Q: The target is an antibiotic biosynthesis monooxygenase from Kutzneria, or possibly one domain of it: MAATEIRQPCEAPAGPRTLLRRRSHTTRRHSFGATCNDSPVILTIAEIRVRAGCGDAFVAASRGAIEHILSSPGCRSAKLTRSLEDPCRYLVITEWDSLESHTQQFYYSEHLVNWRSAVSEFFDDPPMVEHVSEVLDARGEL

The starting design is a 91-residue minibinder: QSSEGYKIDITAASPEAHEALEELKEEYLEEAGSPRLSEEEANEFLEEAFEYMKENGVKLADISMYFKGLDEPSKVRDYRYDKGELVAIRQ

Backbone model:
Amino acid sequence: MAATEIRQPCEAPAGPRTLLRRRSHTTRRHSFGATCNDSPVILTIAEIRVRAGCGDAFVAASRGAIEHILSSPGCRSAKLTRSLEDPCRYLVITEWDSLESHTQQFYYSEHLVNWRSAVSEFFDDPPMVEHVSEVLDARGEL
Amino acid sequence: QSSEGYKIDITAASPEAHEALEELKEEYLEEAGSPRLSEEEANEFLEEAFEYMKENGVKLADISMYFKGLDEPSKVRDYRYDKGELVAIRQ
């Protein structure tokens, strides 16, 4: 039963992903090349607690190693954030083409192993991971 | 009150290896009756994990063991298994 509690499973949408937006490959848009935001973007939020005093070294190691995440098929972006309220708490926030790009391709890949090898010495606990689907993306104007 | 000992984190470049190693970890945690393993239990887990990986042709995996003690600083022991060899990556 180990696999059923790998700290990754959440109640992500389980239905067919091709039906989430109901936007097919729109005939006029195939000449356009891409249909913006037709598929839901999946974000992964990995909470990393870093041992006290290790923050700068963790950030430095992450700078070189984050490419392991970005090189995984289906990864669109990766950012590392540090909590302003708790300096030992970091979030690695990554965007993926699909839930399976993270939960199947990345999670069971040498990309993940190489990322963790580069940074795990700074962790205070194993990371906690959550997957979310973007529901609303509104930007303020200045 | 926090328990003392090692938490185990596993990454592996195959679903089969990852599931098997997680199951082994759960067995050790259940026998220990704790979310953390003693030094002796963690070493036994690591040896059995290595035997599993060697016997089953695992290509690449890492095992990280995070220690917390009541009156001791935290530390990490990192191991990489790659093509038949298990090597300590960090002290």

How does it sit?

A: Three binder strands lie against the target's helical stretch from Tyr107 to Glu121 and the following loop, out to Pro126. The binder's first helix meets target Tyr107 and Tyr108. All structures and binding outcomes here are computed, not measured.

Q: Does A13H make the binder less effective?

A: Yes, it is predicted to be less effective. Binder Ala13, in a loop, rests against target Ser109 and Glu110. Histidine leaves no reliable pose, perhaps because its ring needs more room.

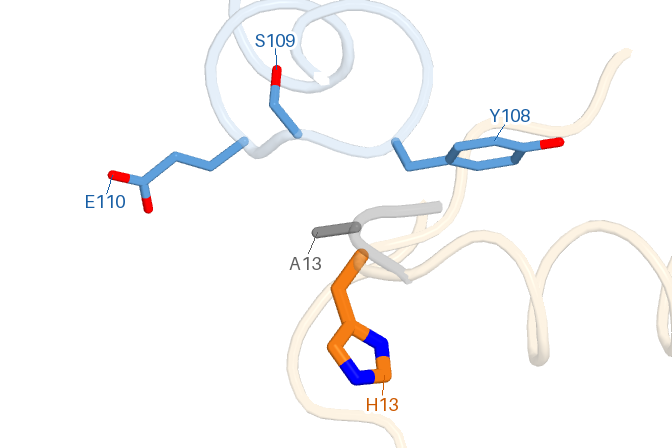
A13H near target Tyr108, Ser109 and Glu110, with the old side chain gray, the new one orange and target residues blue. These views use one predicted model apiece and draw its polar contacts as dashes; the text counts only contacts that most of the models share.

Q: Could I8F cost it some grip?

A: Yes, the modelled grip loosens. Binder Ile8, on the first strand, has no lasting target contact. Phenylalanine only grazes target Pro126 and the binder shifts, so the added bulk seems to buy little.

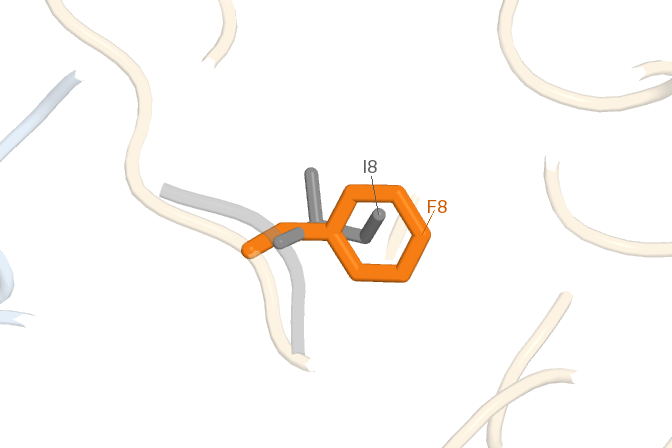
I8F, with no target residue close enough to draw.

Q: Is H18I+L60F favourable?

A: No, it is predicted to be unfavourable. In the binder's first helix, His18 hydrogen-bonds to target Tyr107 and packs against it and Tyr108; isoleucine keeps only the Tyr107 packing. On the second strand, Leu60 touches target Glu110 and Val113, phenylalanine only Val113. The pose moves and other packing is lost, with neither swap clearly to blame.

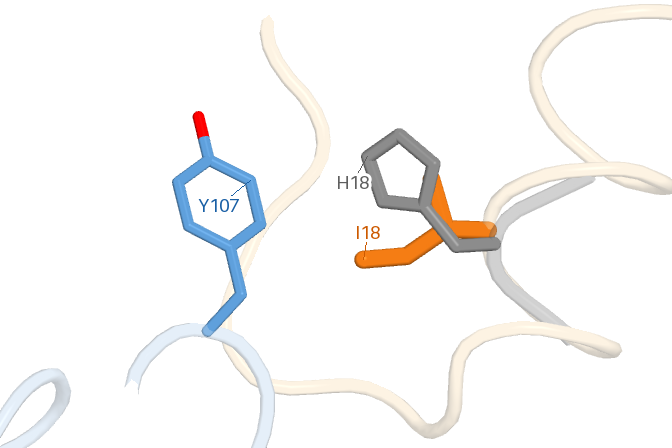
H18I beside target Tyr107.

Q: Would A61D give a firmer hold?

A: No, the computed hold is far weaker. Binder Ala61, on the second strand, brushes target Val113. Aspartate yields no dependable pose, possibly because a charge is poorly accommodated near that hydrophobic side chain.

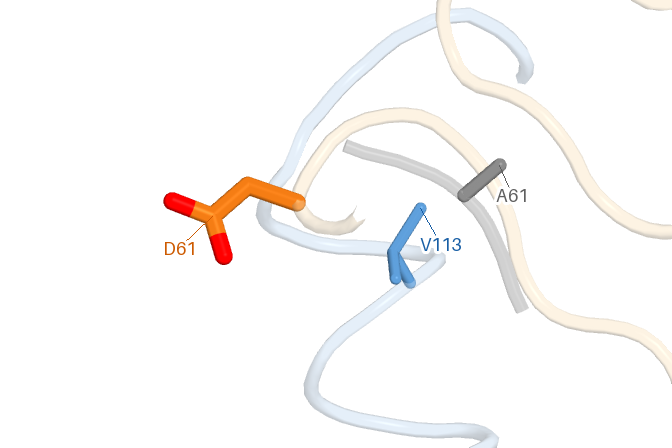
A61D beside target Val113.

Q: Does K7W reduce its effectiveness?

A: Yes, in the prediction. Binder Lys7, on the first strand, forms a salt bridge with target Asp125 and packs against Pro126. Tryptophan keeps the packing but cannot pair charges. Binder Arg36 also loses its bridge to Asp125, and binder Asp9 leaves Pro126.

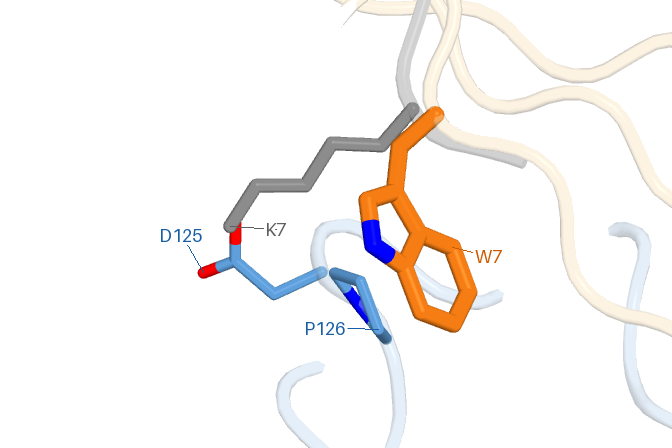
K7W beside target Asp125 and Pro126.

Q: Could A61S+R80N loosen the grip?

A: Yes, the predicted grip is far looser, with no trustworthy pose. Binder Ala61 barely reaches target Val113, while Arg80, on the third strand, hydrogen-bonds to target Asn114 and Ser117. Asparagine may be too short for those bonds, though serine could also contribute.

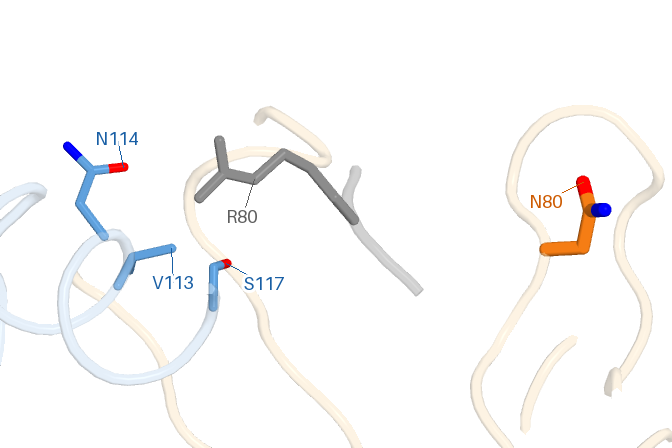
R80N near target Val113, Asn114 and Ser117.

Q: Is Y66L a helpful swap?

A: No, it is computed to be very harmful. Binder Tyr66, on the second strand, lies against target Phe123 and Pro126. Leucine gives no settled pose, suggesting that hydrophobicity cannot replace the broad aromatic ring.

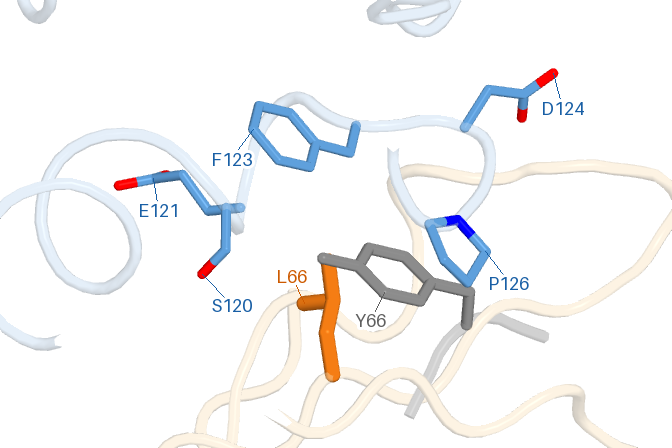
Y66L near target Phe123, Asp124 and Pro126.

Q: With R90Y, would the binder hold more firmly?

A: No, far less firmly in the model, which finds no convincing pose. Binder Arg90, in a loop, hydrogen-bonds to the backbone of target Ser117 and both packs and pairs charges with Glu121. Tyrosine lacks the positive charge, which may explain the loss.

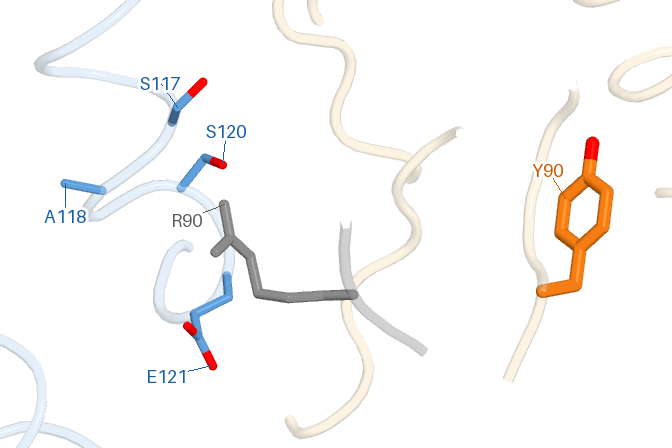
R90Y near target Ser117, Ser120 and Glu121.

Q: Does E26I+Y66N make it less effective?

A: Yes, it is predicted to be much less effective, without a reliable pose. Binder Glu26, in the first helix, only skims target Met1. Asparagine removes the Tyr66 ring from target Phe123 and Pro126, a plausible cause, although the swaps are not separated.

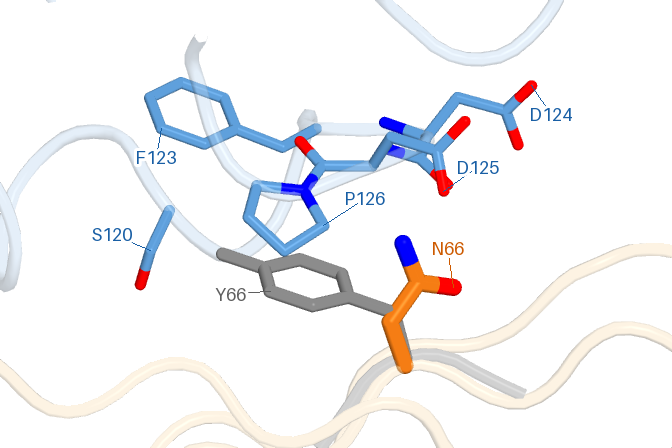
Y66N near target Phe123, Asp125 and Pro126.

Q: Could E19L+S64K cost some grip?

A: Yes, a great deal of predicted grip. Binder Glu19, in the first helix, has no stable target contact, and Ser64, on the second strand, grazes target Ser120. No dependable pose remains, which these sparse contacts do not explain.

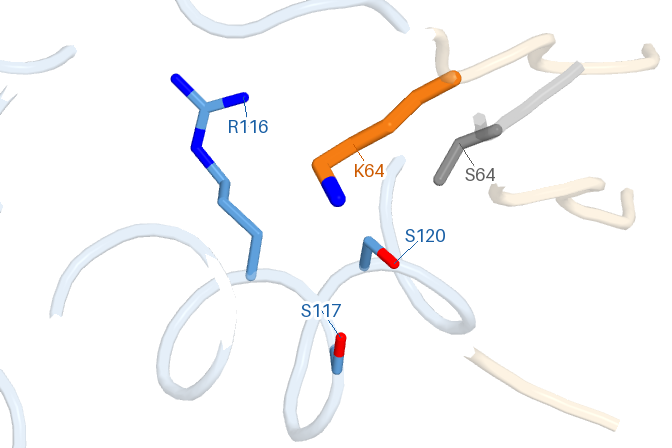
S64K near target Arg116, Ser117 and Ser120.

Q: Is H18F+D78G favourable?

A: No, it is modelled as very unfavourable, with no clear pose. Phenylalanine cannot make binder His18's hydrogen bond to target Tyr107. Glycine removes third-strand Asp78's bond to target Ser120 and may loosen that strand. Either could matter.

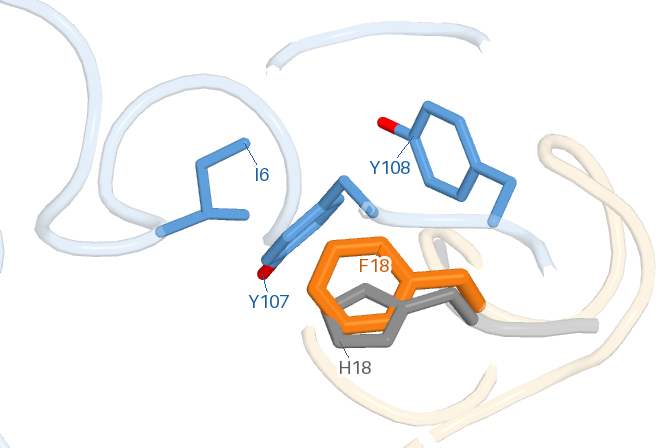
H18F near target Tyr107 and Tyr108.

Q: Would S74A make the hold firmer?

A: No, the predicted hold is far weaker. Binder Ser74, in a loop, hydrogen-bonds to target Asp124. Alanine lacks the hydroxyl and gives no reliable pose, a larger effect than that bond readily explains.

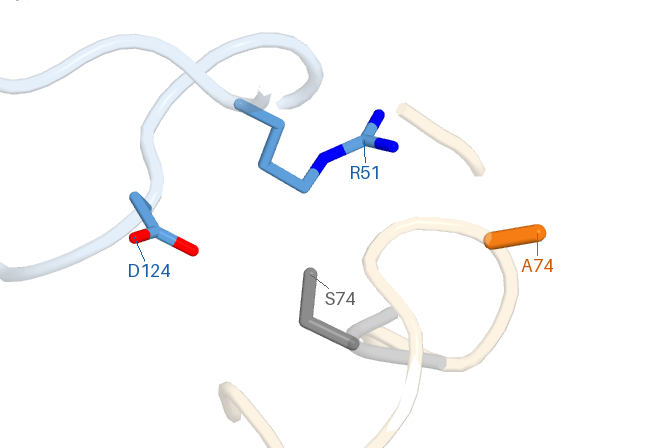
S74A near target Arg51 and Asp124.

Q: Does P15E+R90W make the binder less effective?

A: Yes, far less by prediction, and its placement becomes uncertain. Binder Pro15, in the first helix, packs against target Tyr108, and glutamate puts a charge there. Tryptophan removes Arg90's charge pairing with target Glu121. The blame cannot be divided.

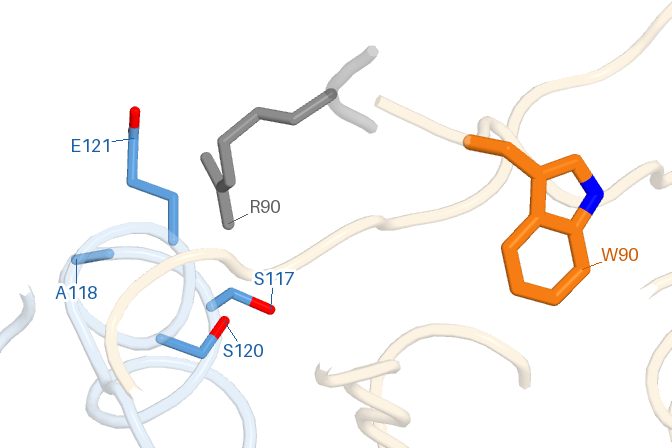
R90W near target Ser117, Ser120 and Glu121.

Q: Could L60F alone loosen the grip?

A: Yes, the computed grip loosens greatly, leaving no trustworthy pose. Binder Leu60 fits against target Glu110 and Val113, where a rigid ring may sit poorly. The contacts do not explain why this fares worse than H18I+L60F.

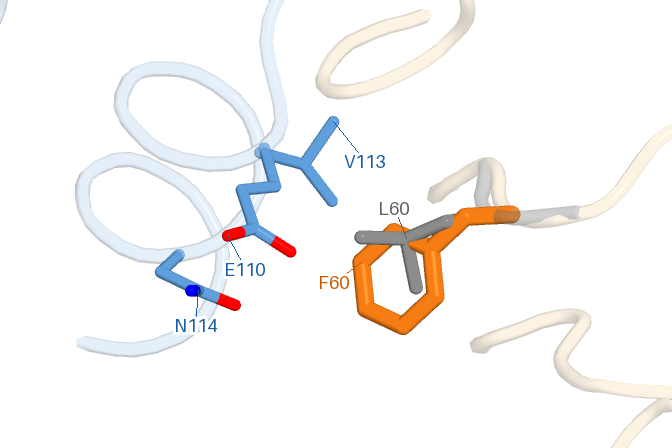
L60F near target Glu110, Val113 and Asn114.

Q: Is D78H favourable?

A: Yes, it is predicted to be highly favourable. Binder Asp78's hydrogen bond to target Ser120 gives way to histidine packing against Ser117 and Ser120, though binder Asp62 stops touching target Val113. Shedding a negative charge near target Glu121 may help. This becomes the working design.

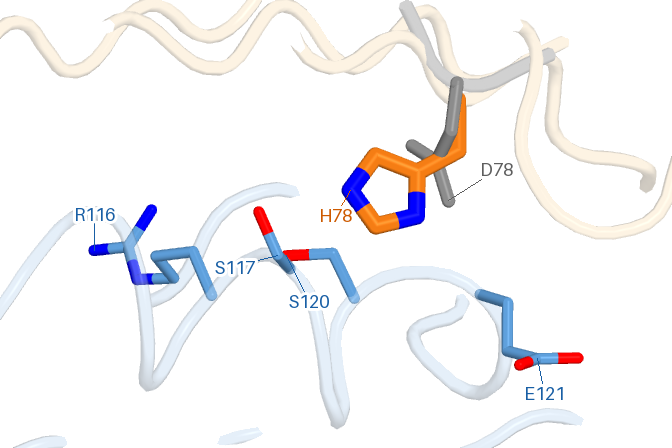
D78H near target Ser117, Ser120 and Glu121.

Q: Would adding L60Q+V76I give a firmer hold?

A: No, the modelled hold is far weaker than the working design's. Polar glutamine gives up binder Leu60's packing and just brushes target Val113. On the third strand, Val76 touches target Glu121, whereas isoleucine meets Phe123. The pose shifts, and binder Asp62 and His78 both lose target Ser117. Neither swap is isolated.

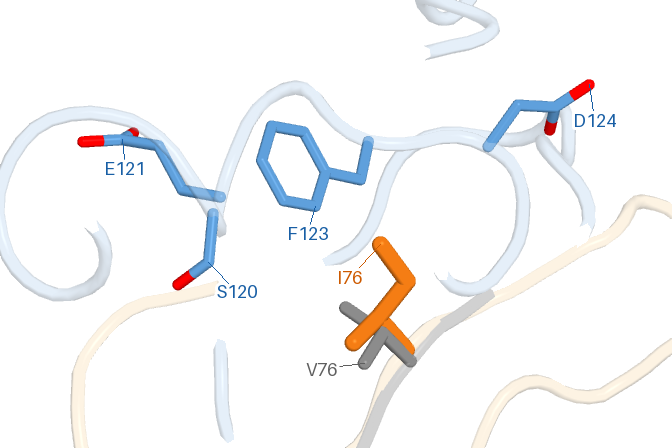
V76I near target Glu121 and Phe123.

Q: Does Y66K make the working design less effective?

A: Yes, the prediction is far worse. Binder Tyr66 now covers target Phe123, Asp125 and Pro126. Lysine keeps Phe123 and hydrogen-bonds to the target's Ser120 backbone, but leaves the others. Binder Asp9 also loses target Pro126, and Ser74 its bond to target Asp124. Again the ring seems important.

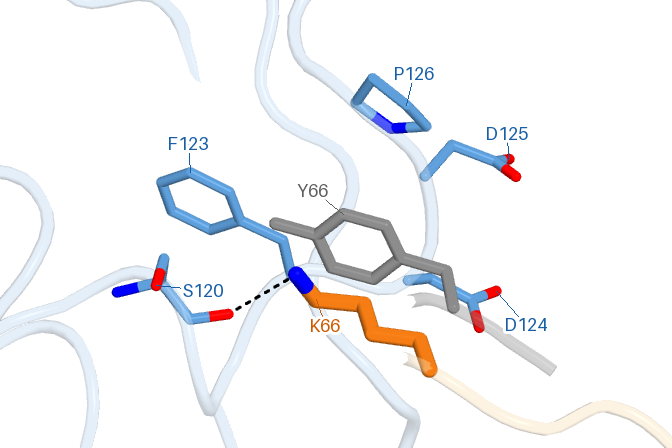
Y66K near target Ser120, Phe123 and Pro126.

Q: Could S74A cost this working design some grip?

A: No, the predicted grip stays about the same. Binder Ser74's hydrogen bond to target Asp124 becomes a faint touch. The bond appears dispensable with His78 present, unlike in the starting design. The working design keeps serine.

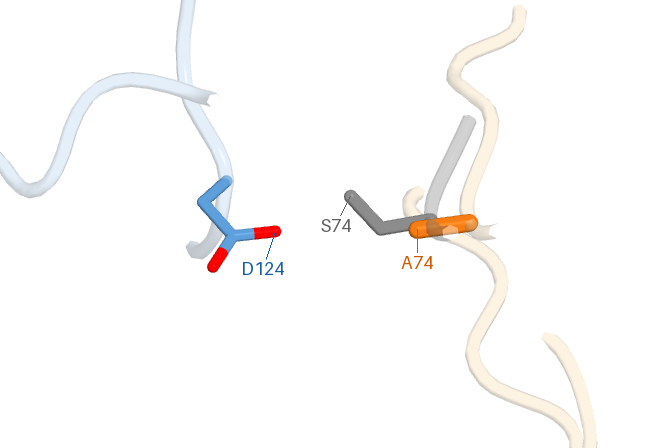
S74A beside target Asp124.

Q: Is D62F+H78T favourable?

A: Yes, it is computed to be favourable, and both swaps are kept. Binder Asp62, on the second strand, touches target Arg116 and hydrogen-bonds to Ser117; phenylalanine spreads across Arg116, Ser117 and Ser120. Replacing His78 with threonine keeps only the Ser120 contact, and binder Thr11 gains packing on target Val113. The smaller threonine may make room for the ring, but the credit belongs to the pair.

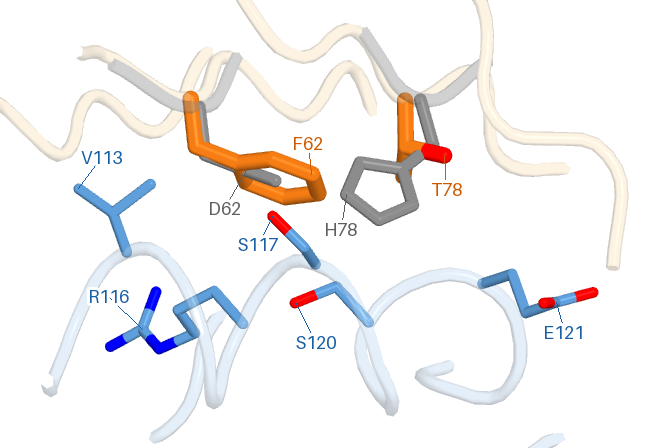
D62F+H78T near target Arg116, Ser117 and Ser120.

Q: Which design is best overall?

A: The one carrying D62F+D78T relative to the start, with far better predicted binding and a confidently modelled interface: QSSEGYKIDITAASPEAHEALEELKEEYLEEAGSPRLSEEEANEFLEEAFEYMKENGVKLAFISMYFKGLDEPSKVRTYRYDKGELVAIRQ

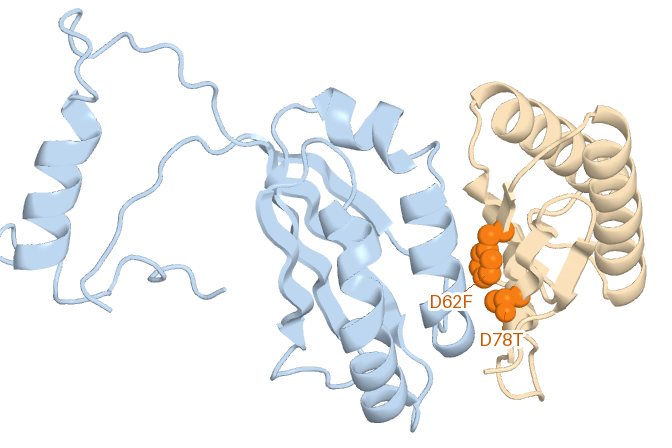
The final complex, with the target pale blue, the binder pale orange and the changed side chains as orange spheres.

Q: What does this target want from a binder?

A: The predictions favor uncharged packing along the target helix at Arg116, Ser117 and Ser120, supplied by binder Phe62 with Thr78, or less well by His78. They favor aromatic Tyr66 over the target's Phe123 to Pro126 loop, Leu60 against target Val113, small residues at binder positions 13 and 61, and positive Lys7 facing target Asp125.

The best design also keeps binder Asp9 paired with target Arg116, His18 bonded to target Tyr107, and Arg80 bonded to target Asn114 and Ser117, though no trial changes these alone. The predictions discourage losing the ring at binder position 66, or adding one at 7, 8, 13, 60 or 90, although Arg90 no longer makes a steady contact in the final interface.